Designing an antibody Fv against an Actinomyces HipA subdomain protein

The surface covered by the binder was a patch of helices and loops toward the C-terminal end of the target, a HipA N-terminal subdomain 1 domain-containing protein from Actinomyces. It mixed arginines and acidic residues with aliphatic side chains. All structures and outcomes described here were computed predictions, and none was tested by experiment.

Target sequence: MRRRITVSKSGIALTQANGHSLEIPWKEHPRLIGVRQADAVIVLKNHLETRYPIGYLPLSMRQLERLLSTFSTDGRLRARLAGPEALSTVLAVLEPTEEELTDGSWTWSRRSR

Starting antibody Fv: VH: QVQLQESGPGLVKPSETLSLTCTVSGFSVSGAYWHWVRQAPGKGLEWLGVIYIDGDTDYNTPFTSRLTISVDTSKNQFSLKLSSVTAADTAVYYCAREELLAFAHWGQGTLVTVSS VL: EIVLTQSPDFQSVTPKEKVTITCRASQSLTKFFHWYQQKPDQSPKLLIKHISTLESGIPSRFSGSGSGTDFTLTINSLEAEDAATYYCQQAQGETLTFGQGTKLEIK

Folding the sequences together gives this model.
């Protein structure tokens, strides 16, 4: 069983190879705030926190940060997740621009988390 | 190839409903998201709204009370109705097909004049 | 609503010159930002999608760049056929919006 990420109109699911998963609705407004003991720390509304082991992520921390911030705040983009361009929409969100690659803004900084 | 063609009356009286149809050829109307955009004479482009594959719609804020976008899969068409029109609704109306949030395919546009 | 402000509104340019058109967004954008060309009495035509990707069939003298709130369309060696109005567009906010347009004219 593979590590997997599922992104839908209603939320995100991060699934480990053993089948355990973390599922977060977009209405919980998830934000990546840091790392603790090799876990990504995701804060939800009302300051609730949840954690997911970094070693099981099928994407980088910067990609996870952008994915959470983009789809939690943009209902129009979320609507595309129910249609024929869902995968392409996610891939476009996760792909850095050339300018982001050259100015260093496409890297995750552990010191701020 | 994908072609979009707007059709409908070119003249509409004030207070009546503007009704246009976009006929799609070379692609299934069920396979994409479809938009209406308009351009008043000498002015810029104004997005009106979109219809999704499931029939759900999003409308630009000034039009939420007057605008209806619908799809007819049997005719491979989608349509616009704009109620209670005034002279300010005089514009060229375009239909467009979305490809990954960009408008790569446009109709030729049809001028609608709102006049007594 | 995300407001796009283009600069300049109008530019008269000599053939072969480099032309730069800017578009500033009222909020930060990530990727869903596009440029269109519209010649008189024609439909808009997609030039550049997703900030910097040239649409198929568009001459390589056109390029796009930018990030955050500041975006640029560049025409490296203007041709007479490039006389048109250019619009930026964002498709990331709650509503899709266009810039007010930049008209290029050939001297």
């Amino acid at each position: 069983m593979r590590r997997r990420i599922t992104v839908s109109k209603s939320g995100i699911a991060l699934t480990q190879a053993n089948g355990h998963s973390l599922e977060i609705p977009w209405k919980e407004h998830p934000r990546l705030i840091g790392v603790r003991q090799a876990d990504a720390v995701i804060v939800l509304k009302n300051h609730l926190e949840t954690r997911y082991p970094i070693g099981y992520l099928p994407l980088s921390m910067r990609q996870l940060e952008r994915l959470l911030s983009t789809f939690s705040t943009d209902g129009r983009l979320r609507a595309r997740l129910a249609g024929p361009e869902a995968l392409s929409t996610v891939l476009a969100v996760l792909e850095p621009t050339e300018e982001e690659l050259t100015d260093g803004s496409w890297t995750w900084s552990r010191r701020s988390r | 190839q994908v072609q979009l063609q707007e059709s409908g009356p070119g003249l509409v009286k004030p207070s009546e409903t503007l009704s246009l149809t976009c006929t799609v050829s070379g692609f299934s109307v069920s396979g994409a998201y479809w938009h209406w955009v308009r351009q008043a004479p000498g002015k810029g482009l104004e997005w009106l709204g979109v219809i999704y594959i499931d029939g759900d719609t999003d409308y630009n804020t000034p039009f939420t009370s007057r605008l209806t976008i619908s799809v007819d899969t049997s005719k491979n068409q989608f349509s616009l109705k704009l109620s209670s029109v005034t002279a300010a609704d005089t514009a060229v109306y375009y239909c467009a097909r979305e490809e990954l949030l960009a408008f790569a395919h446009w109709g030729q546009g049809t001028l609608v004049t709102v006049s007594s | 609503e995300i407001v796009l402000t283009q600069s300049p509104d109008f530019q008269s340019v000599t053939p072969k010159e480099k032309v730069t058109i800017t578009c500033r967004a009222s909020q930060s954008l990530t990727k869903f930002f596009h440029w269109y060309q519209q010649k008189p009495d024609q439909s808009p035509k997609l030039l550049i999608k997703h900030i910097s990707t040239l649409e198929s069939g568009i001459p390589s003298r056109f390029s796009g760049s930018g990030s955050g709130t500041d975006f640029t369309l560049t025409i490296n060696s203007l041709e007479a056929e490039d006389a048109a109005t250019y619009y930026c567009q964002q498709a990331q906010g709650e509503t899709l919006t266009f810039g007010q347009g930049t008209k290029l004219e050939i001297k």

Numbering ran sequentially along each chain. Binder residues are marked VH or VL, and unmarked residues belong to the target. In the starting model, VH Asp58 formed a salt bridge with Arg76, VH Glu98 with Arg80, and VL Lys31 with Glu95. VH Tyr33 and VH Leu101 lay against Arg80, while VL Phe32 covered Leu77, Ala92 and Val93. Each round made its swaps on the best design so far, called the template.

Round 1 tried VL Leu96→Asp, and the variant's affinity was estimated to be higher than the template's. The leucine, in CDR-L3, had rested against Arg76, whereas the aspartate formed a salt bridge with it. Answering the arginine's charge was probably worth more than nonpolar contact. Elsewhere, VL Lys31 gained a hydrogen bond to the Ala92 backbone, and VL Glu94 lost its backbone hydrogen bond to Arg76. This variant became the template.

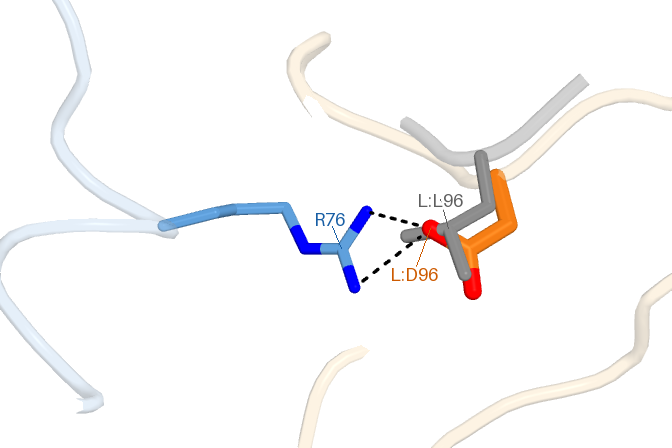
VL Leu96→Asp beside Arg76, with the old side chain gray, the new one orange and the target's residues blue. Each close-up shows one of several predicted models, with close polar atoms joined by dashes; the text follows the consensus of the predictions, so the two can differ.

In round 2, grafting VH Leu100→Tyr and VL Gln92→Asp onto the template was predicted to loosen its grip greatly. VH Leu100, in CDR-H3, had packed against Glu85 and Ser88 and made a backbone hydrogen bond to Glu85, while VL Gln92 only grazed Asp74. The variant could not be placed reliably on the target. A bulky ring may have fitted poorly, or the new carboxylate may have repelled Asp74.

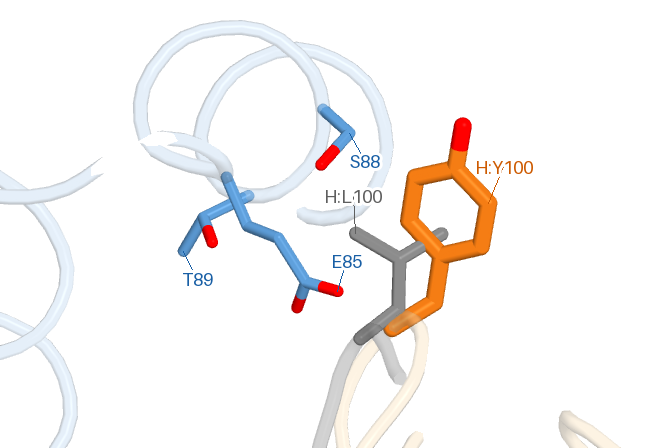
VH Leu100→Tyr with Glu85, Ser88 and Thr89.

Round 3 combined VH Gly31→Trp with VL Glu94→Trp, and the modelled grip loosened. The original residues had only brushed Pro84 and Arg76, respectively, and the tryptophans did little more, the VL one also skimming Gly75. The large rings thus added no real packing, and VH Tyr52 lost its hydrogen bond to Arg80, which may have contributed.

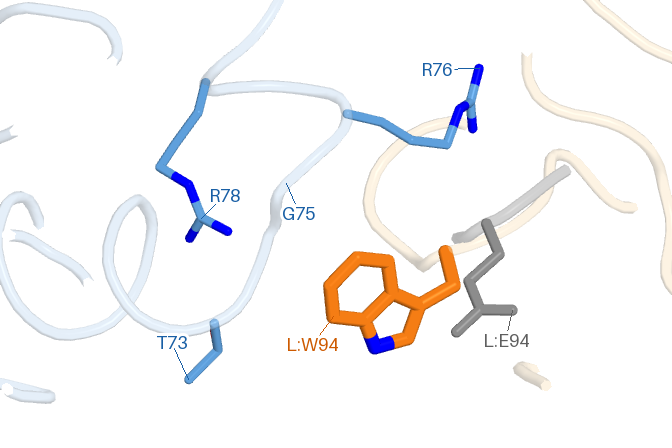
VL Glu94→Trp with Thr73, Gly75, Arg76 and Arg78.

With VH Leu100→Gly and VH Leu101→Lys in place in round 4, predicted binding was far weaker than for the template. VH Leu100 had lain against Glu85 and Ser88, and VH Leu101 against Leu77 and Arg80. No dependable complex emerged. Glycine removed a packing side chain and lysine put a positive charge near an arginine, so either could have been costly.

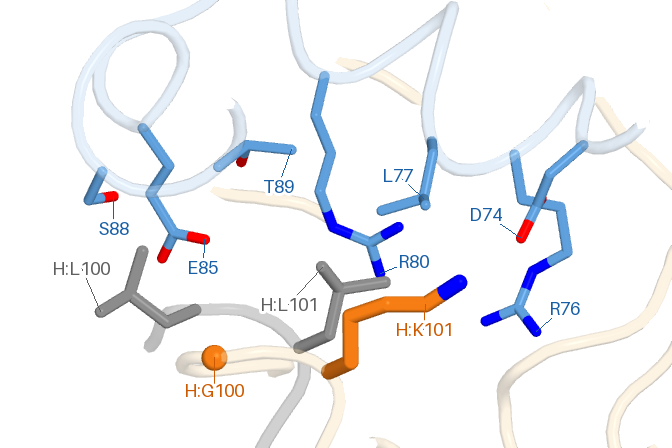
VH Leu100→Gly and VH Leu101→Lys with Leu77, Arg80, Glu85 and Ser88.

Round 5 tested VL Phe32→Tyr, whose affinity was estimated to be far below the template's. The CDR-L1 phenylalanine had sat on Leu77, Ala92 and Val93, and adding just a hydroxyl left the binding mode uncertain. This nonpolar patch probably offered the hydroxyl too little room or no hydrogen-bonding partner.

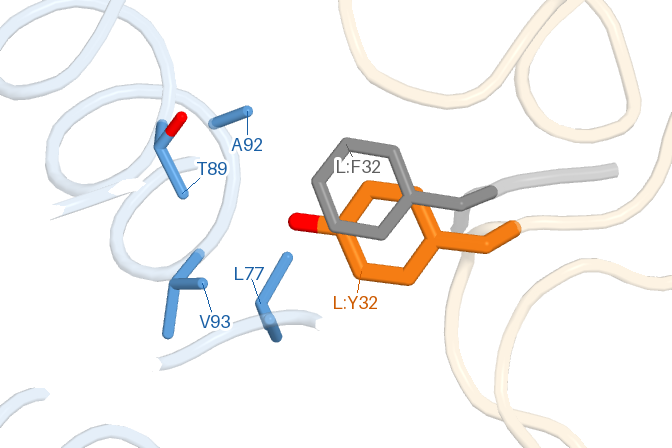
VL Phe32→Tyr with Leu77, Thr89, Ala92 and Val93.

In round 6, introducing VH Tyr52→Glu improved the template's computed grip. The CDR-H2 tyrosine had leaned on Ala79 and hydrogen-bonded to Arg80. Glutamate made a salt bridge with Arg80 instead, again suggesting that an arginine here preferred an acidic partner. VH Tyr33 took over the packing on Ala79 and bonded to its backbone, and VH Ile53 reached Ala82. Hydrogen bonds from VL Lys31 to Ala92 and VL Gly93 to Arg76 were lost, but the variant became the template.

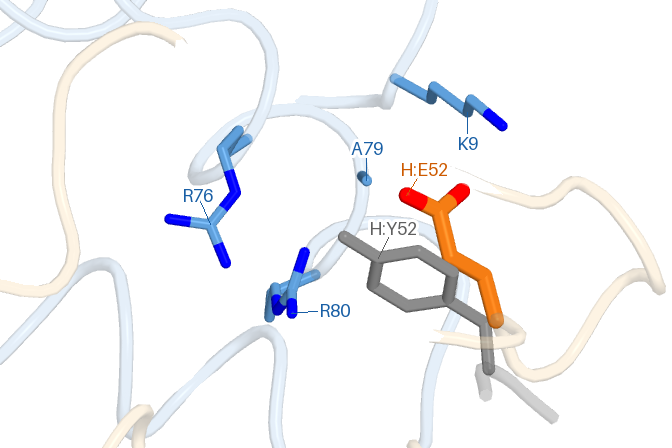
VH Tyr52→Glu with Lys9, Arg76, Ala79 and Arg80.

Round 7 paired VH Glu98→Gln with VL Asp96→Leu, and the predicted grip loosened sharply. These acids had formed salt bridges with Arg80 and Arg76, respectively, and without them no convincing placement was found. Glutamine should have eased the repulsion between VH Glu98 and nearby Glu85, but any relief was apparently outweighed by the lost charge pairing.

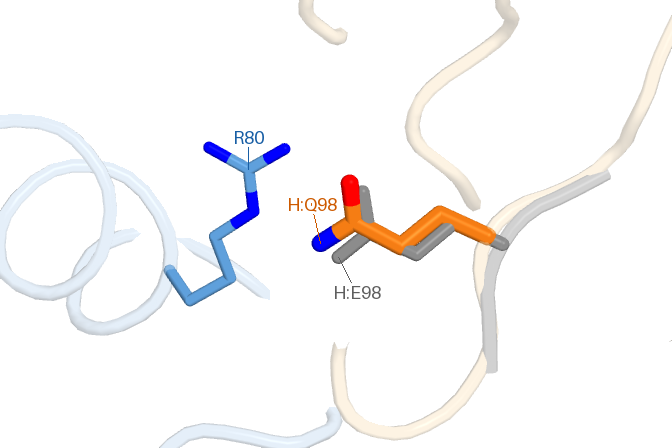
VH Glu98→Gln beside Arg80, with the variant laid onto the template's pose.

With VH Ile53→Thr and VH Glu98→Arg in round 8, binding was computed to be much weaker than for the template. The binder sat differently on the target. VH Arg98 formed a salt bridge with Glu85 but faced the like charge of Arg80, the glutamate's former partner. The threonine kept no lasting contact, whereas isoleucine had covered Ala82, Gly83 and Pro84. The new pairing seemingly could not repay these losses.

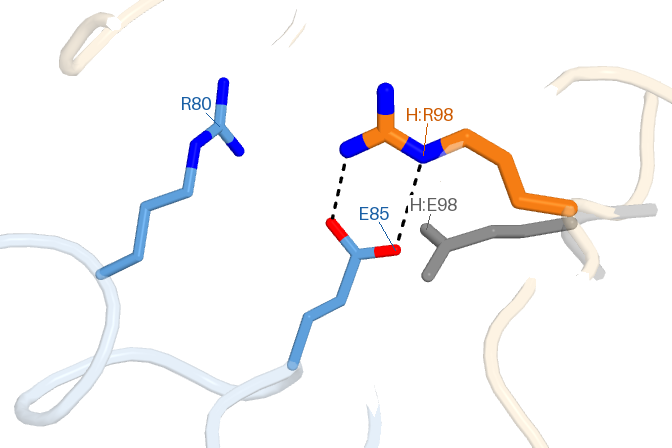
VH Glu98→Arg with Arg80 and Glu85, the template laid onto the variant's pose.

Round 9 brought VH Glu52→Arg and VL Gln92→Asn, and estimated affinity fell far below the template's. VH Glu52 had paired with Arg80, while VL Gln92 lay at the fringe of Asp74 and Arg76. The variant gave no trustworthy structure. Repulsion between arginines was the likelier cause, although the swaps were not separated.

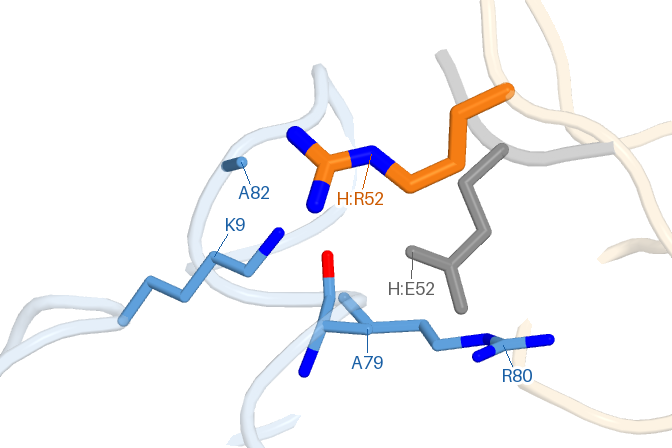
VH Glu52→Arg with Lys9, Ala79, Arg80 and Ala82, the variant superposed on the template's pose.

In round 10, grafting VH Glu98→Phe and VL Lys31→Tyr onto the template greatly loosened its modelled grip. Uncharged rings replaced the salt-bridge partners of Arg80 and Glu95, respectively, and the binder's position became uncertain. The loss of either pairing, or the added bulk, could have been responsible.

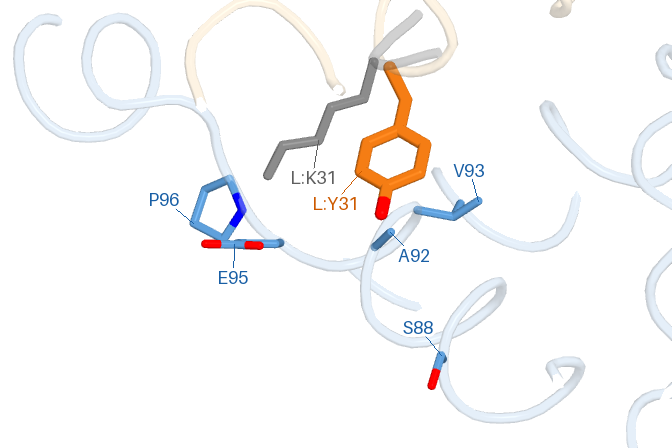
VL Lys31→Tyr with Ala92, Val93 and Glu95, the variant laid onto the template's pose.

Round 11 made the swaps VH Glu99→Val and VL Glu94→Gln, and the grip was predicted to loosen. Before and after, the VH position only just met Glu85, and the VL position Arg76. The contacts did not explain the decline.

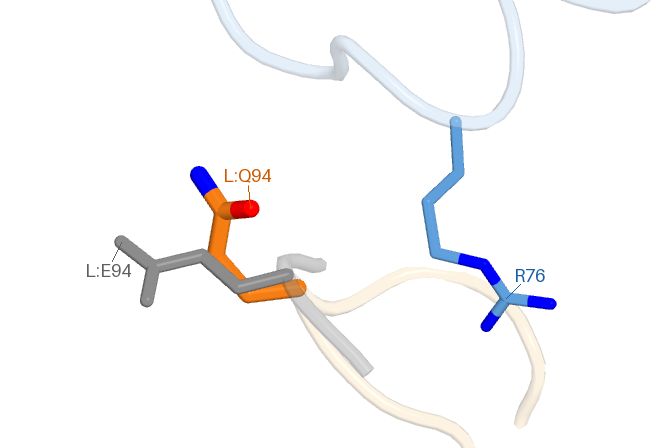
VL Glu94→Gln beside Arg76.

With VH Asp54→Glu and VL Phe32→Thr in place in round 12, expected binding was far weaker than for the template. VH Asp54 had formed a salt bridge with Lys9, and VL Phe32 had covered Leu77, Ala92 and Val93. No reliable arrangement was obtained. Threonine was probably too small and polar for that patch, though the longer acid may also have disturbed the pairing with Lys9.

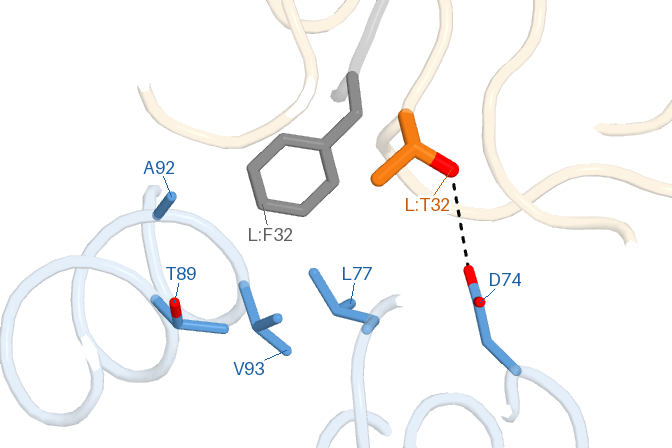
VL Phe32→Thr with Leu77, Ala92 and Val93.

Round 13 tried VH Glu52→Asp with VH Leu100→Lys, and affinity was estimated to be much lower than the template's. The variant's contacts could not be assigned with confidence. Aspartate kept the charge but may have fallen short of Arg80. Lysine, although opposite in charge to Glu85, may have been a poor substitute for leucine's packing against Glu85 and Ser88.

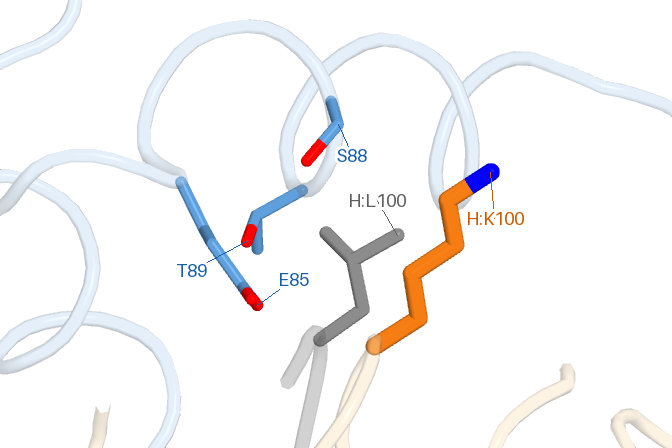
VH Leu100→Lys with Glu85, Ser88 and Thr89.

In round 14, putting VL Glu94→Val into the template loosened its predicted grip. Both side chains made only glancing contact with Arg76, but VH Ile53 lost its packing against Ala82 and Gly83. Every replacement of VL Glu94 had removed a negative charge, so a longer-range attraction to Arg76 may have mattered.

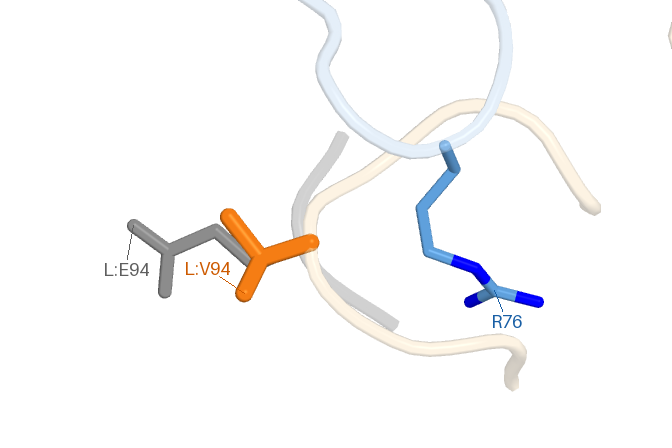
VL Glu94→Val beside Arg76.

Round 15 combined VH Tyr33→Lys with VH Glu52→Asn, and the computed grip loosened severely. The CDR-H1 tyrosine had packed against Ala79, Arg80 and Gly83 and hydrogen-bonded to the backbones of Ala79 and Gly83, while the glutamate paired with Arg80. No clear binding mode remained. Together the swaps removed a ring and an acid and brought a positive charge near Arg80, all plausibly harmful.

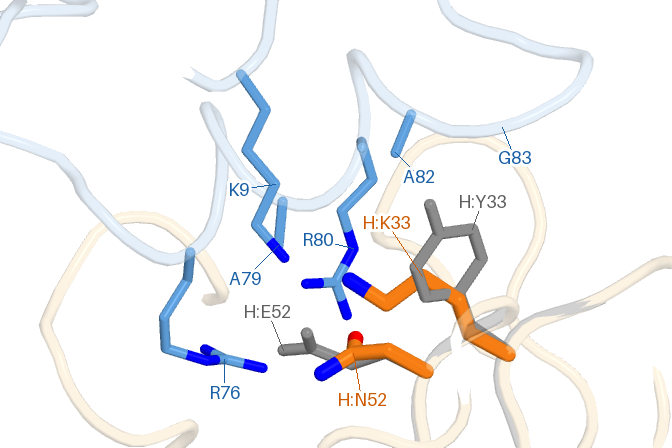
VH Tyr33→Lys and VH Glu52→Asn with Ala79, Arg80 and Gly83, the variant superposed on the template's pose.

With VL Thr30→Ile and VL Gln92→Met in place in round 16, predicted binding was stronger than for the template. The CDR-L1 threonine had by then no consistent contact, whereas isoleucine lightly touched Arg66, Thr70, Val93 and Thr97. Methionine, in CDR-L3, skimmed Asp74 and Arg76 as glutamine had. Extra nonpolar surface at the rim may have helped, but such faint contacts explained little, and neither swap could be credited alone. Both were carried into the new template.

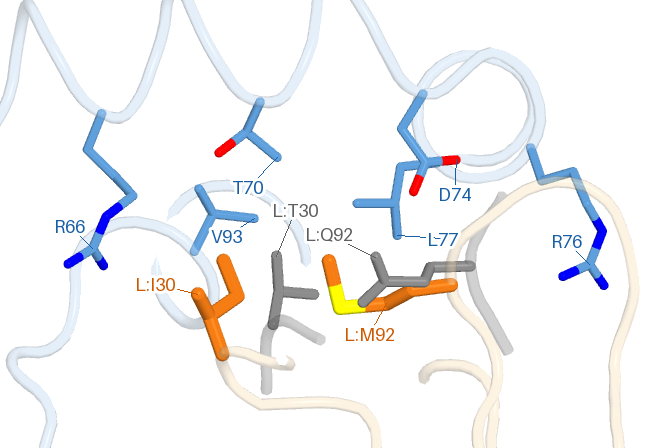
VL Thr30→Ile and VL Gln92→Met with Arg66, Thr70, Asp74, Arg76 and Val93.

Round 17 tested VH Tyr33→Ser, and the variant's estimated affinity was far lower than the template's. It could not be positioned with any certainty. Serine retained a hydroxyl but lacked the ring that had lain on Ala79, Arg80 and Gly83, and it was probably too short to reach the same backbone groups.

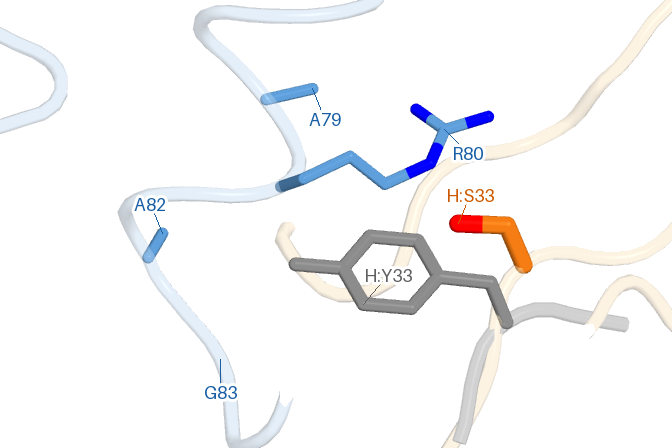
VH Tyr33→Ser with Ala79, Arg80, Ala82 and Gly83.

In round 18, grafting VL Thr95→Gln onto the template left its modelled grip about unchanged. Either side chain at this CDR-L3 position only grazed Arg76. VL Ile30 gained packing against Arg66 while VH Tyr33 lost packing against Gly83, changes that may have offset each other. The swap was not kept.

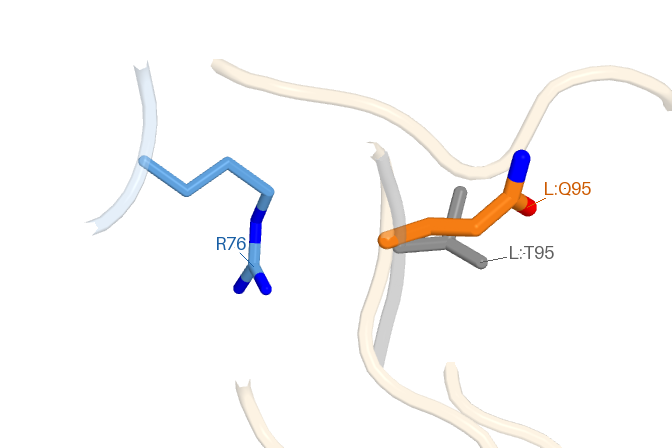
VL Thr95→Gln beside Arg76.

The best design was the template from round 16: VH: QVQLQESGPGLVKPSETLSLTCTVSGFSVSGAYWHWVRQAPGKGLEWLGVIEIDGDTDYNTPFTSRLTISVDTSKNQFSLKLSSVTAADTAVYYCAREELLAFAHWGQGTLVTVSS VL: EIVLTQSPDFQSVTPKEKVTITCRASQSLIKFFHWYQQKPDQSPKLLIKHISTLESGIPSRFSGSGSGTDFTLTINSLEAEDAATYYCQQAMGETDTFGQGTKLEIK

It carried VH Tyr52→Glu, VL Thr30→Ile, VL Gln92→Met and VL Leu96→Asp. It was predicted to bind far better than the starting design, with moderate confidence in the modelled interface.

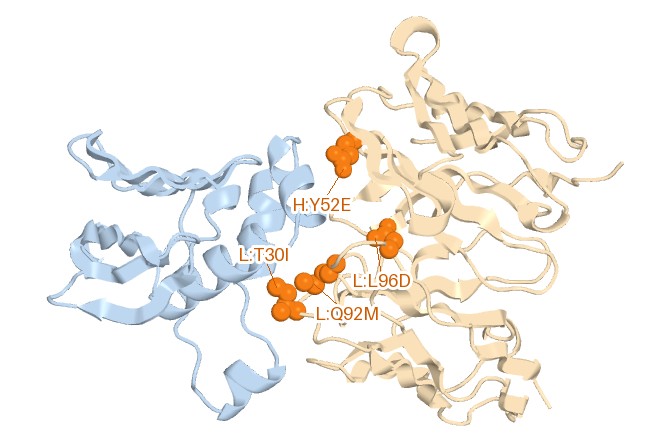
The whole final complex, with the target pale blue, the binder pale orange and side chains that differ from the start as orange spheres.

The predictions favored a binder that met the target's basic residues with acids: VL Asp96 and VH Asp58 at Arg76, and VH Glu52 and VH Glu98 at Arg80. Single swaps supported the acids at VL 96 and VH 52 most directly. VH Asp54 and VH Asp56 also paired with Lys9, and VL Lys31 with Glu95, though their individual worth was not isolated. Among these charges, the models favored tyrosine at VH 33 for packing and backbone hydrogen bonds, and phenylalanine at VL 32 on the nonpolar patch. Aliphatic side chains at VH 53, 100 and 101 completed the packing, and the rim did better with VL Ile30 and VL Met92 together.

The predictions argued against shrinking VH Tyr33, adding even a hydroxyl to VL Phe32, or replacing VL Glu94 despite its faint contact. On the less direct evidence of paired swaps, they also disfavored exchanging the CDR-H3 leucines, removing the arginines' acidic partners, and placing positive charge beside Arg80.